A glutamate on the last helix of the target, a YugN-like family protein from Bacillales, offers a binder both a negative charge to pair with and a short hydrocarbon stem to lean against. The binder here is an antibody Fv, numbered sequentially along its heavy and light chains. Every structure and outcome below comes from prediction, and none has been measured.

Target: MKFEQFGIENKEMKFGLLETIMAHHRFVREGQWDYERAMYDMKYEKQSTGEVFYLRIPVYAIQGEIEDRQAVVRMLTPLLGKHYYPHGVEYDEEFPPEIVKDCERRLTALLETLEK

Starting design: VH: QVQLQQSDAELVKPGASVKISCKASGYTFTNHMMHWAKQKPEQGLEWIGYILPKSGLTKYNEKFKGKATLTADKSSSTAYMQLNSLTSEDSAVYFCKRSNMGHWGQGTTLTVSS VL: DIQMTQSPASLSVSVGETVTITCRASENIIVLVAWYQQKQGKSPQLLVYAADNLADGVPSRFSGSGSGTQYSLKINSLQSEDFGSYYCQHGLPSPFTFGGGTRLEIK

Folding the sequences together gives this model.
């Protein structure tokens, strides 16, 4: 599922500033071997079913490299996906309404702090 | 070049309503929140609220709930603020601004006089 | 609500002097602060965003700094065109509160 309605795609800023903002909103960046790209994740776990979902925000470097706080990065469209162990994350299905609503709330709060 | 062109100054009587416009150009209108602020003469700035034009999502400062209504027209790249039940306390300059830390419109002076 | 305490409220200075205006946030705003200049009868103009990023076209004599709850705008070698009012604003979720302003008067 894509979240195109928030206007997050194509926002640009220094990587150090983005790291600070995303940490404030409790997104987690896992280590990547590809220092041109990064992924910011919010994990949702349904205890009753063991289902795992990710709200994901991909970014890529347009100047410098990921990990350099002075690098400039560009954000891509936020995604919601369901994790199917061990096959990966699937994005093209229906998601629990309560999770979608929480994603929308978090993306709105994120957009408020990304505004330049 | 980002430009926000606001509607002309208004002189109105107490109890009336007014609708202030803010026409945007020089950027993708739907990709940025439009914020509104109030400034009384020789006083500070107050944040009124925002609208996200793509979805119509709004958020208001609690002080302005019921006073202000924010709308946007995507086809004309224009944001609107309606102020209802006007009193002399609503006499101020009103600004639109792109995003929280962005470009400002030129301001619209509202005078509420009996 | 996050309060922004701005100081000083007014300042009289000569051309060529260096000035510092401060804002204290009531809680950590994680460098999410903007500084605006407003000349009388005009709209505010962005000087600095995200604490220390100079907006396009702003002279290098302006600089911002700070972290946590404590932020500053500095003007080196003041010019006659720098008189007016200055405001900070935090960028955390609503209400997006402004500081009370600083009126900068040129002697």
């Amino acid at each position: 599922m894509k979240f195109e309605q928030f206007g997050i795609e194509n926002k640009e800023m220094k990587f150090g500033l983005l790291e600070t903002i995303m940490a404030h909103h409790r997104f987690v960046r896992e280590g990547q071997w590809d220092y041109e790209r990064a992924m910011y994740d919010m994990k949702y776990e349904k205890q009753s079913t063991g289902e795992v979902f990710y709200l994901r925000i991909p970014v890529y470097a347009i100047q410098g490299e990921i990990e350099d706080r002075q690098a400039v990065v560009r954000m891509l469209t936020p995604l919601l996906g369901k994790h199917y162990y061990p096959h990966g994350v699937e994005y093209d299905e229906e998601f629990p309404p309560e999770i979608v609503k929480d994603c929308e709330r978090r993306l709105t709060a994120l957009l408020e702090t990304l505004e330049k | 070049q980002v430009q926000l062109q606001q509607s002309d100054a208004e002189l109105v009587k107490p109890g009336a309503s007014v609708k202030i416009s803010c026409k945007a150009s020089g950027y993708t209108f739907t990709n940025h929140m439009m914020h509104w602020a109030k400034q009384k003469p020789e006083q500070g700035l107050e944040w009124i609220g925002y609208i996200l034009p793509k979805s119509g999502l709004t958020k208001y400062n609690e002080k302005f709930k019921g006073k202000a209504t924010l709308t946007a027209d995507k086809s004309s790249s224009t944001a609107y603020m309606q102020l209802n039940s006007l009193t002399s306390e609503d006499s101020a300059v009103y600004f639109c601004k792109r995003s929280n830390m962005g470009h400002w419109g030129q301001g619209t002076t509202l005078t509420v006089s009996s | 609500d996050i309060q922004m305490t701005q100081s000083p409220a007014s300042l009289s200075v000569s051309v060529g002097e260096t000035v510092t205006i401060t804002c204290r946030a009531s809680e950590n705003i994680i460098v999410l602060v903007a500084w605006y200049q407003q000349k009388q009868g005009k709209s505010p103009q962005l000087l600095v965003y995200a604490a220390d990023n100079l907006a396009d076209g702003v002279p290098s004599r302006f600089s911002g700094s700070g972290s946590g709850t404590q932020y500053s705008l500095k003007i080196n070698s003041l010019q006659s065109e720098d008189f007016g009012s200055y405001y900070c604003q935090h960028g955390l979720p609503s209400p997006f509160t402004f500081g009370g302003g600083t009126r900068l008067e040129i002697k």

That glutamate is target Glu112. At the start it forms a hydrogen bond with heavy Tyr50 and a salt bridge with heavy Lys59, and touches heavy Met33 and light Phe96. Residues labelled heavy or light belong to the antibody, and all others to the target. Each mutant is built on the running best and compared with it.

The first mutant changes heavy methionine 33 to leucine, heavy glycine 56 to aspartate and heavy serine 99 to glycine, and it ranks better. In CDR-H1, heavy Leu33 keeps the methionine's contacts with Leu111 and Glu112 but not Glu115. Heavy Gly99 gives up the serine's hydrogen bond to Glu115, and heavy position 56 makes no steady contact either way. No single edit can take the credit, and all three enter the running best.

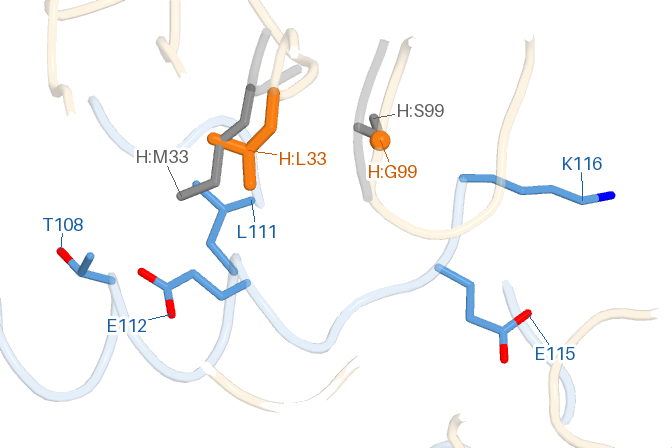
Heavy methionine 33 to leucine and serine 99 to glycine near target Leu111, Glu112 and Glu115, with old side chains gray, new ones orange and target residues blue. The close-ups each come from a single predicted structure, whose polar contacts are dashed; the text goes by what most predictions agree on, which may be fewer bonds.

Heavy asparagine 31 to glycine is predicted to be neutral and is not kept. This CDR-H1 residue hydrogen-bonds to Lys11 through its backbone, which glycine does equally well.

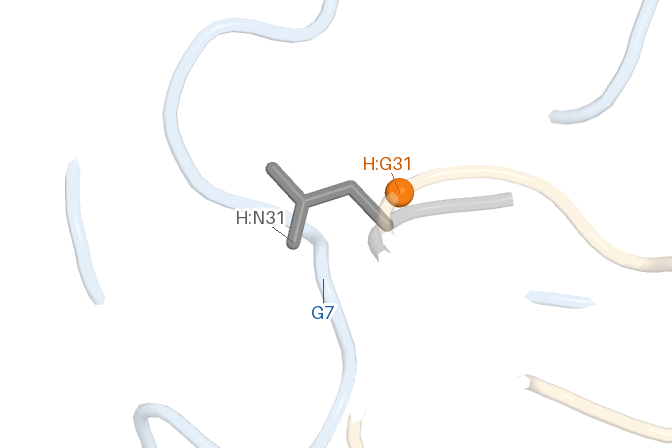
Heavy asparagine 31 to glycine, with target Gly7.

Light leucine 92 to phenylalanine, in CDR-L3, ranks about the same, so leucine stays. The leucine rests on His24, while the ring also reaches His25, Ala109, Glu112 and Thr113. Heavy Leu33 meanwhile loses Glu112 and light Pro93 loses Thr113, which may cancel the gain.

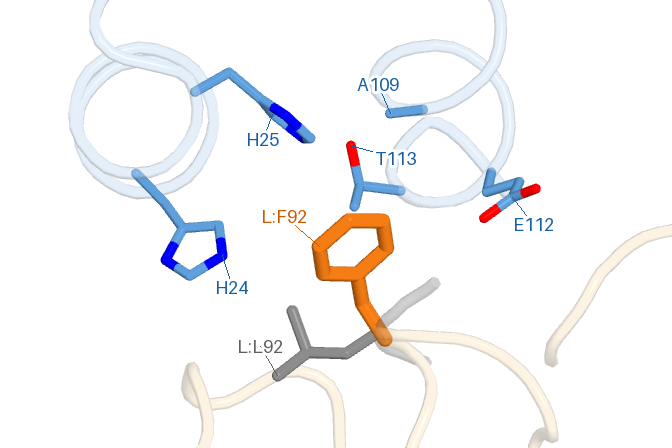
Light leucine 92 to phenylalanine, with target His24, His25, Ala109, Glu112 and Thr113.

Changing heavy leucine 57 to serine is predicted to be harmful. The CDR-H2 leucine lies against Thr108, which the small, polar serine no longer holds, and nearby heavy Leu52 loses Phe6. New contacts from heavy His32 and His35 to the target's tail apparently do not repay the lost nonpolar packing.

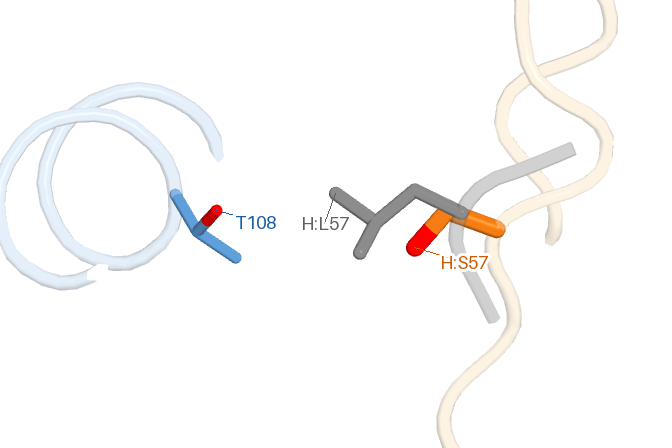
Heavy leucine 57 to serine, with target Thr108.

A mutant combining heavy leucine 52 to asparagine, heavy asparagine 100 to valine and light phenylalanine 96 to tyrosine ranks far worse. The original residues cover Phe6 and Leu111, hydrogen-bond to the Glu112 backbone and lean on Glu112, respectively. Each edit alters polarity at a contact, but the mutant cannot be placed reliably on the target, so the cause stays open.

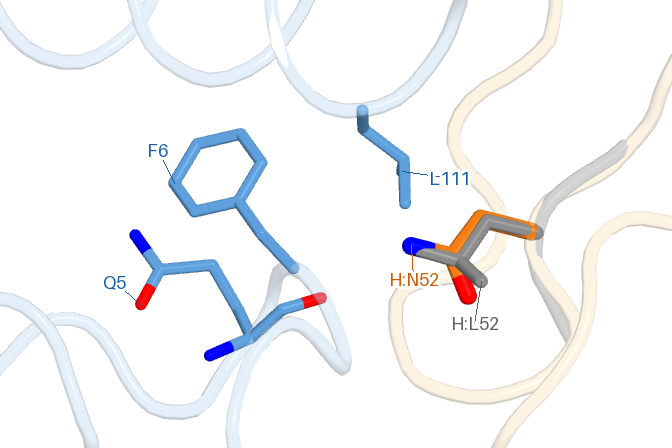
Heavy leucine 52 to asparagine, laid onto the earlier design's pose, with target Gln5, Phe6 and Leu111.

Light alanine 50 to glycine is predicted to be harmless, though it is not adopted. Without its methyl group, this CDR-L2 position only grazes Leu17, and light Asn53 loses its hydrogen bond to Lys14. Light Tyr49 picks up Leu17, perhaps compensating.

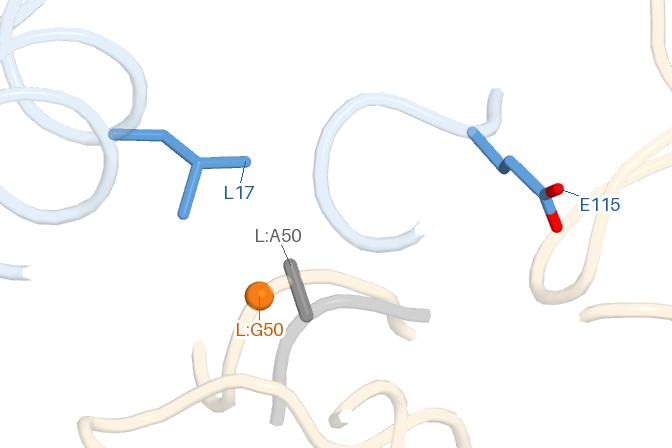
Light alanine 50 to glycine, with target Leu17 and Glu115.

Heavy methionine 101 to leucine, in CDR-H3, is predicted to be beneficial and joins the running best. The methionine brushes Glu115 and Lys116, and the leucine only Lys116, so direct contact explains little. Heavy His32 and His35 engage those two residues while some packing elsewhere is lost. The leucine may help seat its neighbours, although the same histidine contacts do not rescue the heavy Ser57 mutant.

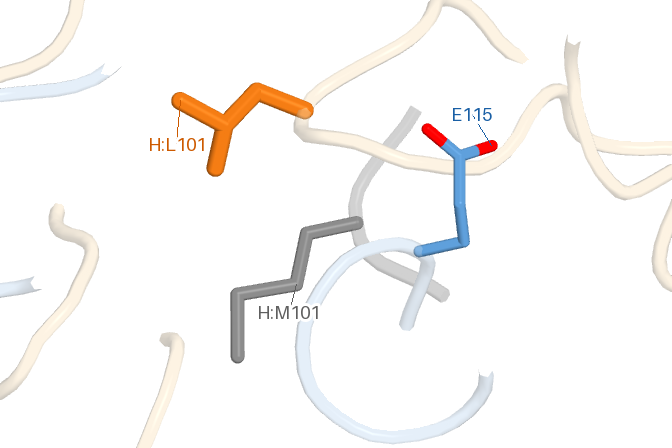
Heavy methionine 101 to leucine, with target Glu115.

Together, heavy leucine 33 to valine, light leucine 32 to isoleucine and light asparagine 53 to leucine are predicted to be strongly deleterious. In the running best, heavy Leu33 sits against Leu111 and Glu115, light Leu32 skims Leu17, Ile21 and Thr113, and light Asn53 hydrogen-bonds to Lys14. Valine has less reach, isoleucine branches closer to the backbone, and a leucine side chain cannot hydrogen-bond. With no dependable model of the complex, any of these could be responsible.

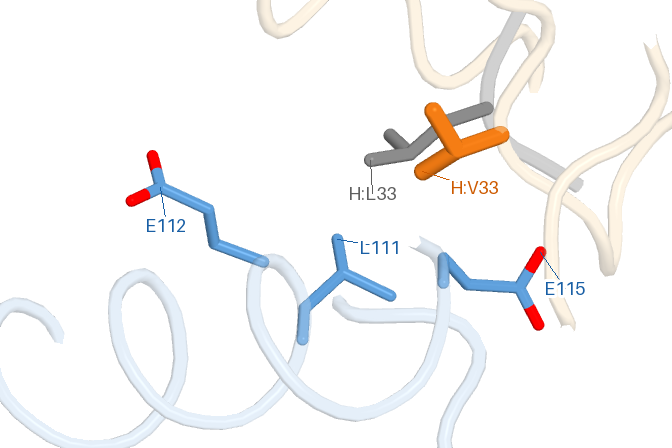
Heavy leucine 33 to valine, with target Leu111, Glu112 and Glu115.

With heavy asparagine 100 changed to proline, the design ranks worse. The asparagine makes a backbone-to-backbone hydrogen bond with Lys116, and the proline trades it for packing against Glu115. Proline lacks an amide hydrogen and restricts the backbone, and either feature could disturb CDR-H3.

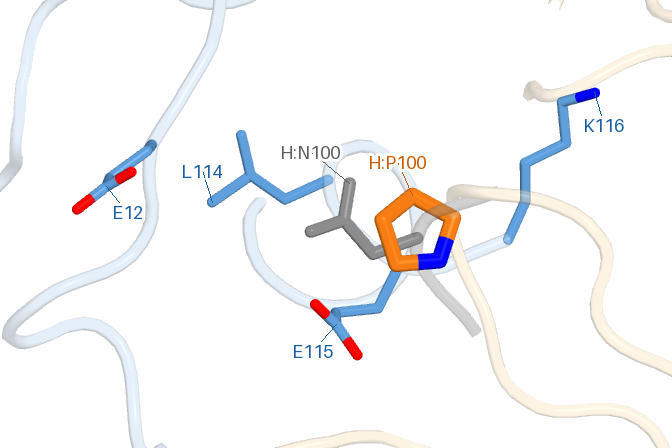
Heavy asparagine 100 to proline, with target Glu12, Leu114, Glu115 and Lys116.

Heavy glycine 99 to alanine is predicted to be deleterious. The glycine lies just within reach of Glu115 and Lys116, whereas the alanine presses on Glu115 and heavy Asn100 gains a hydrogen bond to the Leu114 backbone. Since added contact does not help, the loop probably benefits from the room or backbone freedom that glycine gives.

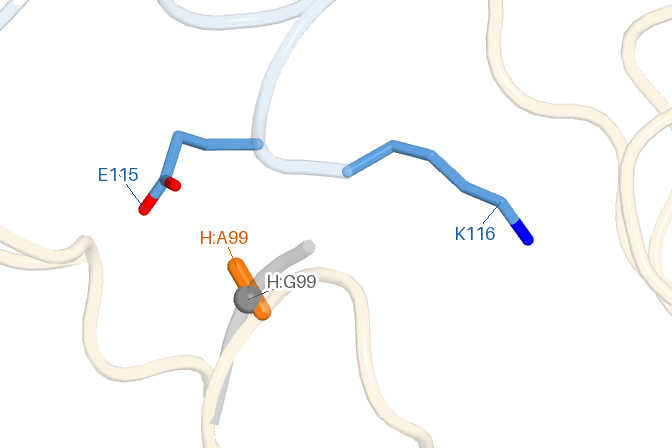
Heavy glycine 99 to alanine, with target Glu115 and Lys116.

Light proline 93 to glutamate, in CDR-L3, is predicted to be helpful and is carried forward. The proline contacts Ala109 and Glu112, while the new glutamate hardly meets Glu112, a like charge. The benefit is probably indirect, through a freer loop: the light Leu92 backbone now hydrogen-bonds to Thr113. Heavy Leu57 also regains Thr108, though heavy Asn100 loses its bond to Lys116.

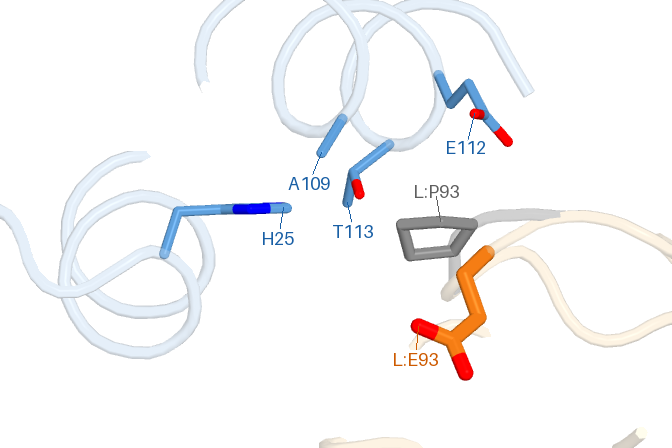
Light proline 93 to glutamate, with target His25, Ala109, Glu112 and Thr113.

Heavy tyrosine 50 to glycine ranks far worse. The CDR-H2 tyrosine both packs against Glu112 and hydrogen-bonds to it, and without this side chain the prediction finds no convincing arrangement of the complex. The single edit shows that the tyrosine matters to the model, without separating the roles of ring and hydroxyl.

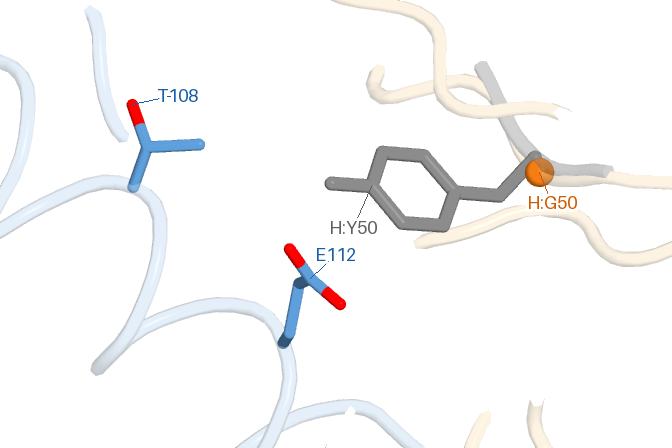
Heavy tyrosine 50 to glycine, laid onto the earlier design's pose, with target Thr108 and Glu112.

Heavy glycine 99 to asparagine, made alongside light leucine 32 to glycine and light asparagine 53 to glycine, is predicted to be very harmful. The light-chain glycines let go of Ile21 and Lys14. Heavy Asn99 moves against Glu115 and Lys116, and heavy Lys97 loses its hydrogen bond to the Lys116 backbone. Crowding would fit the alanine result, but the light-chain losses could matter as much.

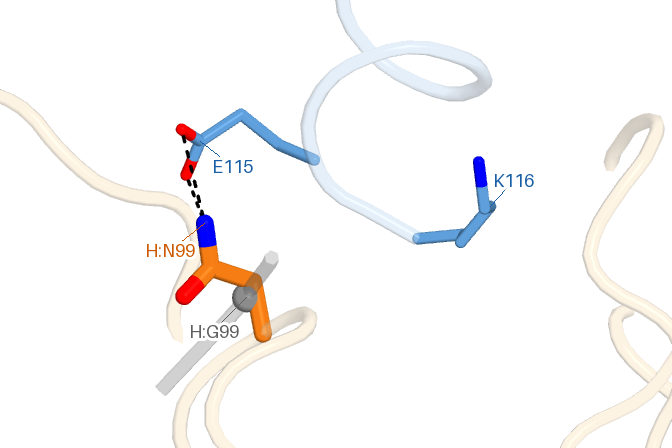
Heavy glycine 99 to asparagine, with target Glu115 and Lys116.

Changing light leucine 92 to isoleucine, serine 94 to arginine and phenylalanine 96 to leucine gives a mutant that ranks far worse. Light Ile92 keeps His24 but loses the backbone bond to Thr113, and light Leu96 keeps Lys116 but loses Glu112. Light Arg94 replaces the serine's hydrogen bonds to Glu112 with a salt bridge, while heavy Lys59 loses its own. The arginine may simply displace an existing partner, though its effect is not isolated.

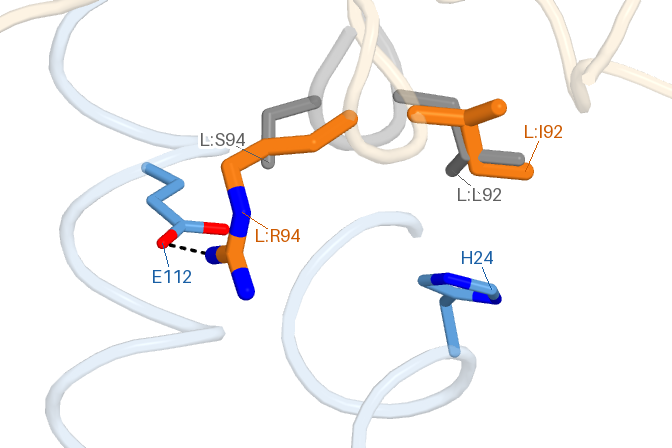
Light leucine 92 to isoleucine and serine 94 to arginine, with target His24 and Glu112.

The combination of heavy leucine 57 to isoleucine, light glycine 91 to aspartate and light phenylalanine 96 to isoleucine is predicted to be highly deleterious. Heavy Ile57 shifts from Thr108 to Phe6. Light Asp91 rests on Lys116, which the glycine only brushes, but forms no salt bridge. Light Ile96 loses the ring's hold on both Glu112 and Lys116, a plausible contributor among several.

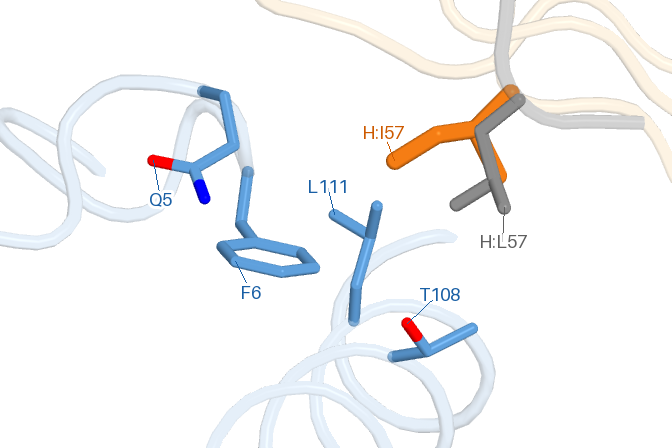
Heavy leucine 57 to isoleucine, with target Gln5, Phe6, Thr108 and Leu111.

On the present running best, heavy asparagine 31 to glycine ranks about the same and is set aside. The backbone bond to Lys11 again survives, suggesting that this side chain adds little.

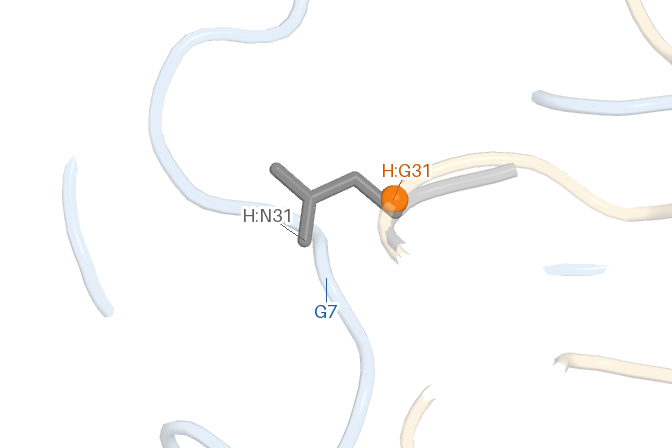
Heavy asparagine 31 to glycine, with target Gly7.

Light leucine 92 to phenylalanine, now beside light Glu93, ranks worse. The ring touches only His24, and the backbone bond to Thr113 disappears. Light Ser94 also loses its bonds to Glu112, and light Leu32 moves from Ile21 to Thr113. An edit that was neutral earlier seems costly once the loop has these hydrogen bonds to lose.

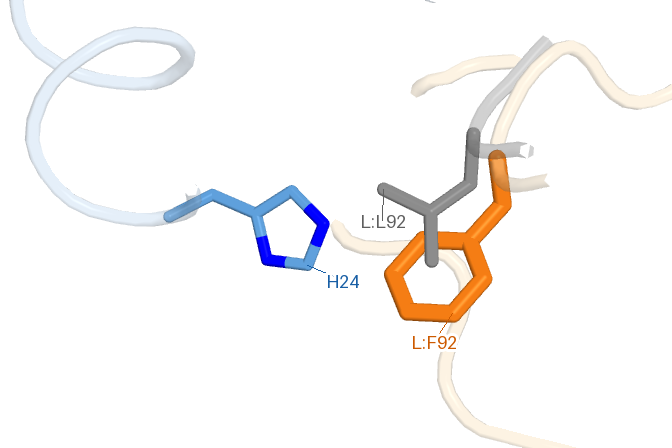
Light leucine 92 to phenylalanine, with target His24.

The best design overall carries heavy Leu33, Asp56, Gly99 and Leu101, and light Glu93. It ranks far better than the start, and its interface is predicted with confidence.

Final design: VH: QVQLQQSDAELVKPGASVKISCKASGYTFTNHLMHWAKQKPEQGLEWIGYILPKSDLTKYNEKFKGKATLTADKSSSTAYMQLNSLTSEDSAVYFCKRGNLGHWGQGTTLTVSS VL: DIQMTQSPASLSVSVGETVTITCRASENIIVLVAWYQQKQGKSPQLLVYAADNLADGVPSRFSGSGSGTQYSLKINSLQSEDFGSYYCQHGLESPFTFGGGTRLEIK

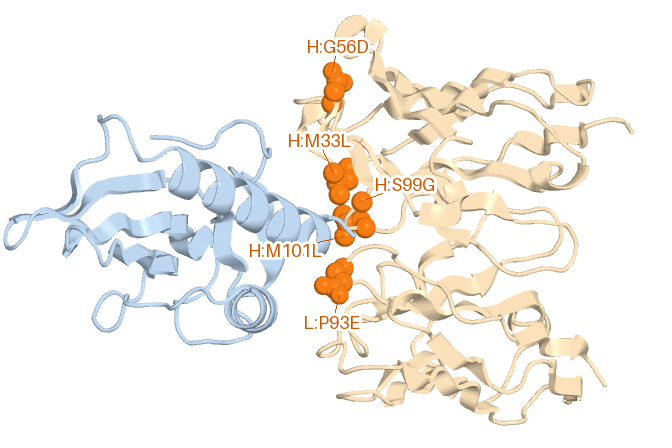
The whole final complex, with the target pale blue, the binder pale orange and side chains that differ from the start as orange spheres.

Against this target, the predictions favor surrounding Glu112 with complementary partners: tyrosine at heavy 50, lysine at heavy 59, serine at light 94 and phenylalanine at light 96. The tyrosine has the clearest support, since light 94 and 96 change only in combinations and heavy 59 is never edited. Around this centre, the models favor leucines at heavy 33, 52 and 57 to cover Leu111, Phe6 and Thr108, and at light 32 and 92 to cover Ile21 and His24. Of these, heavy 57 and light 92 have evidence from single edits.

Near Glu115 and Lys116, the preference is for glycine at heavy 99 and leucine at heavy 101, with heavy His32, His35 and Lys97 supplying hydrogen bonds. The predictions argue against adding bulk at heavy 99, placing proline at heavy 100 or light 93, shrinking heavy 50 or 57, and putting a ring at light 92 once its loop is hydrogen-bonded to the target's helix.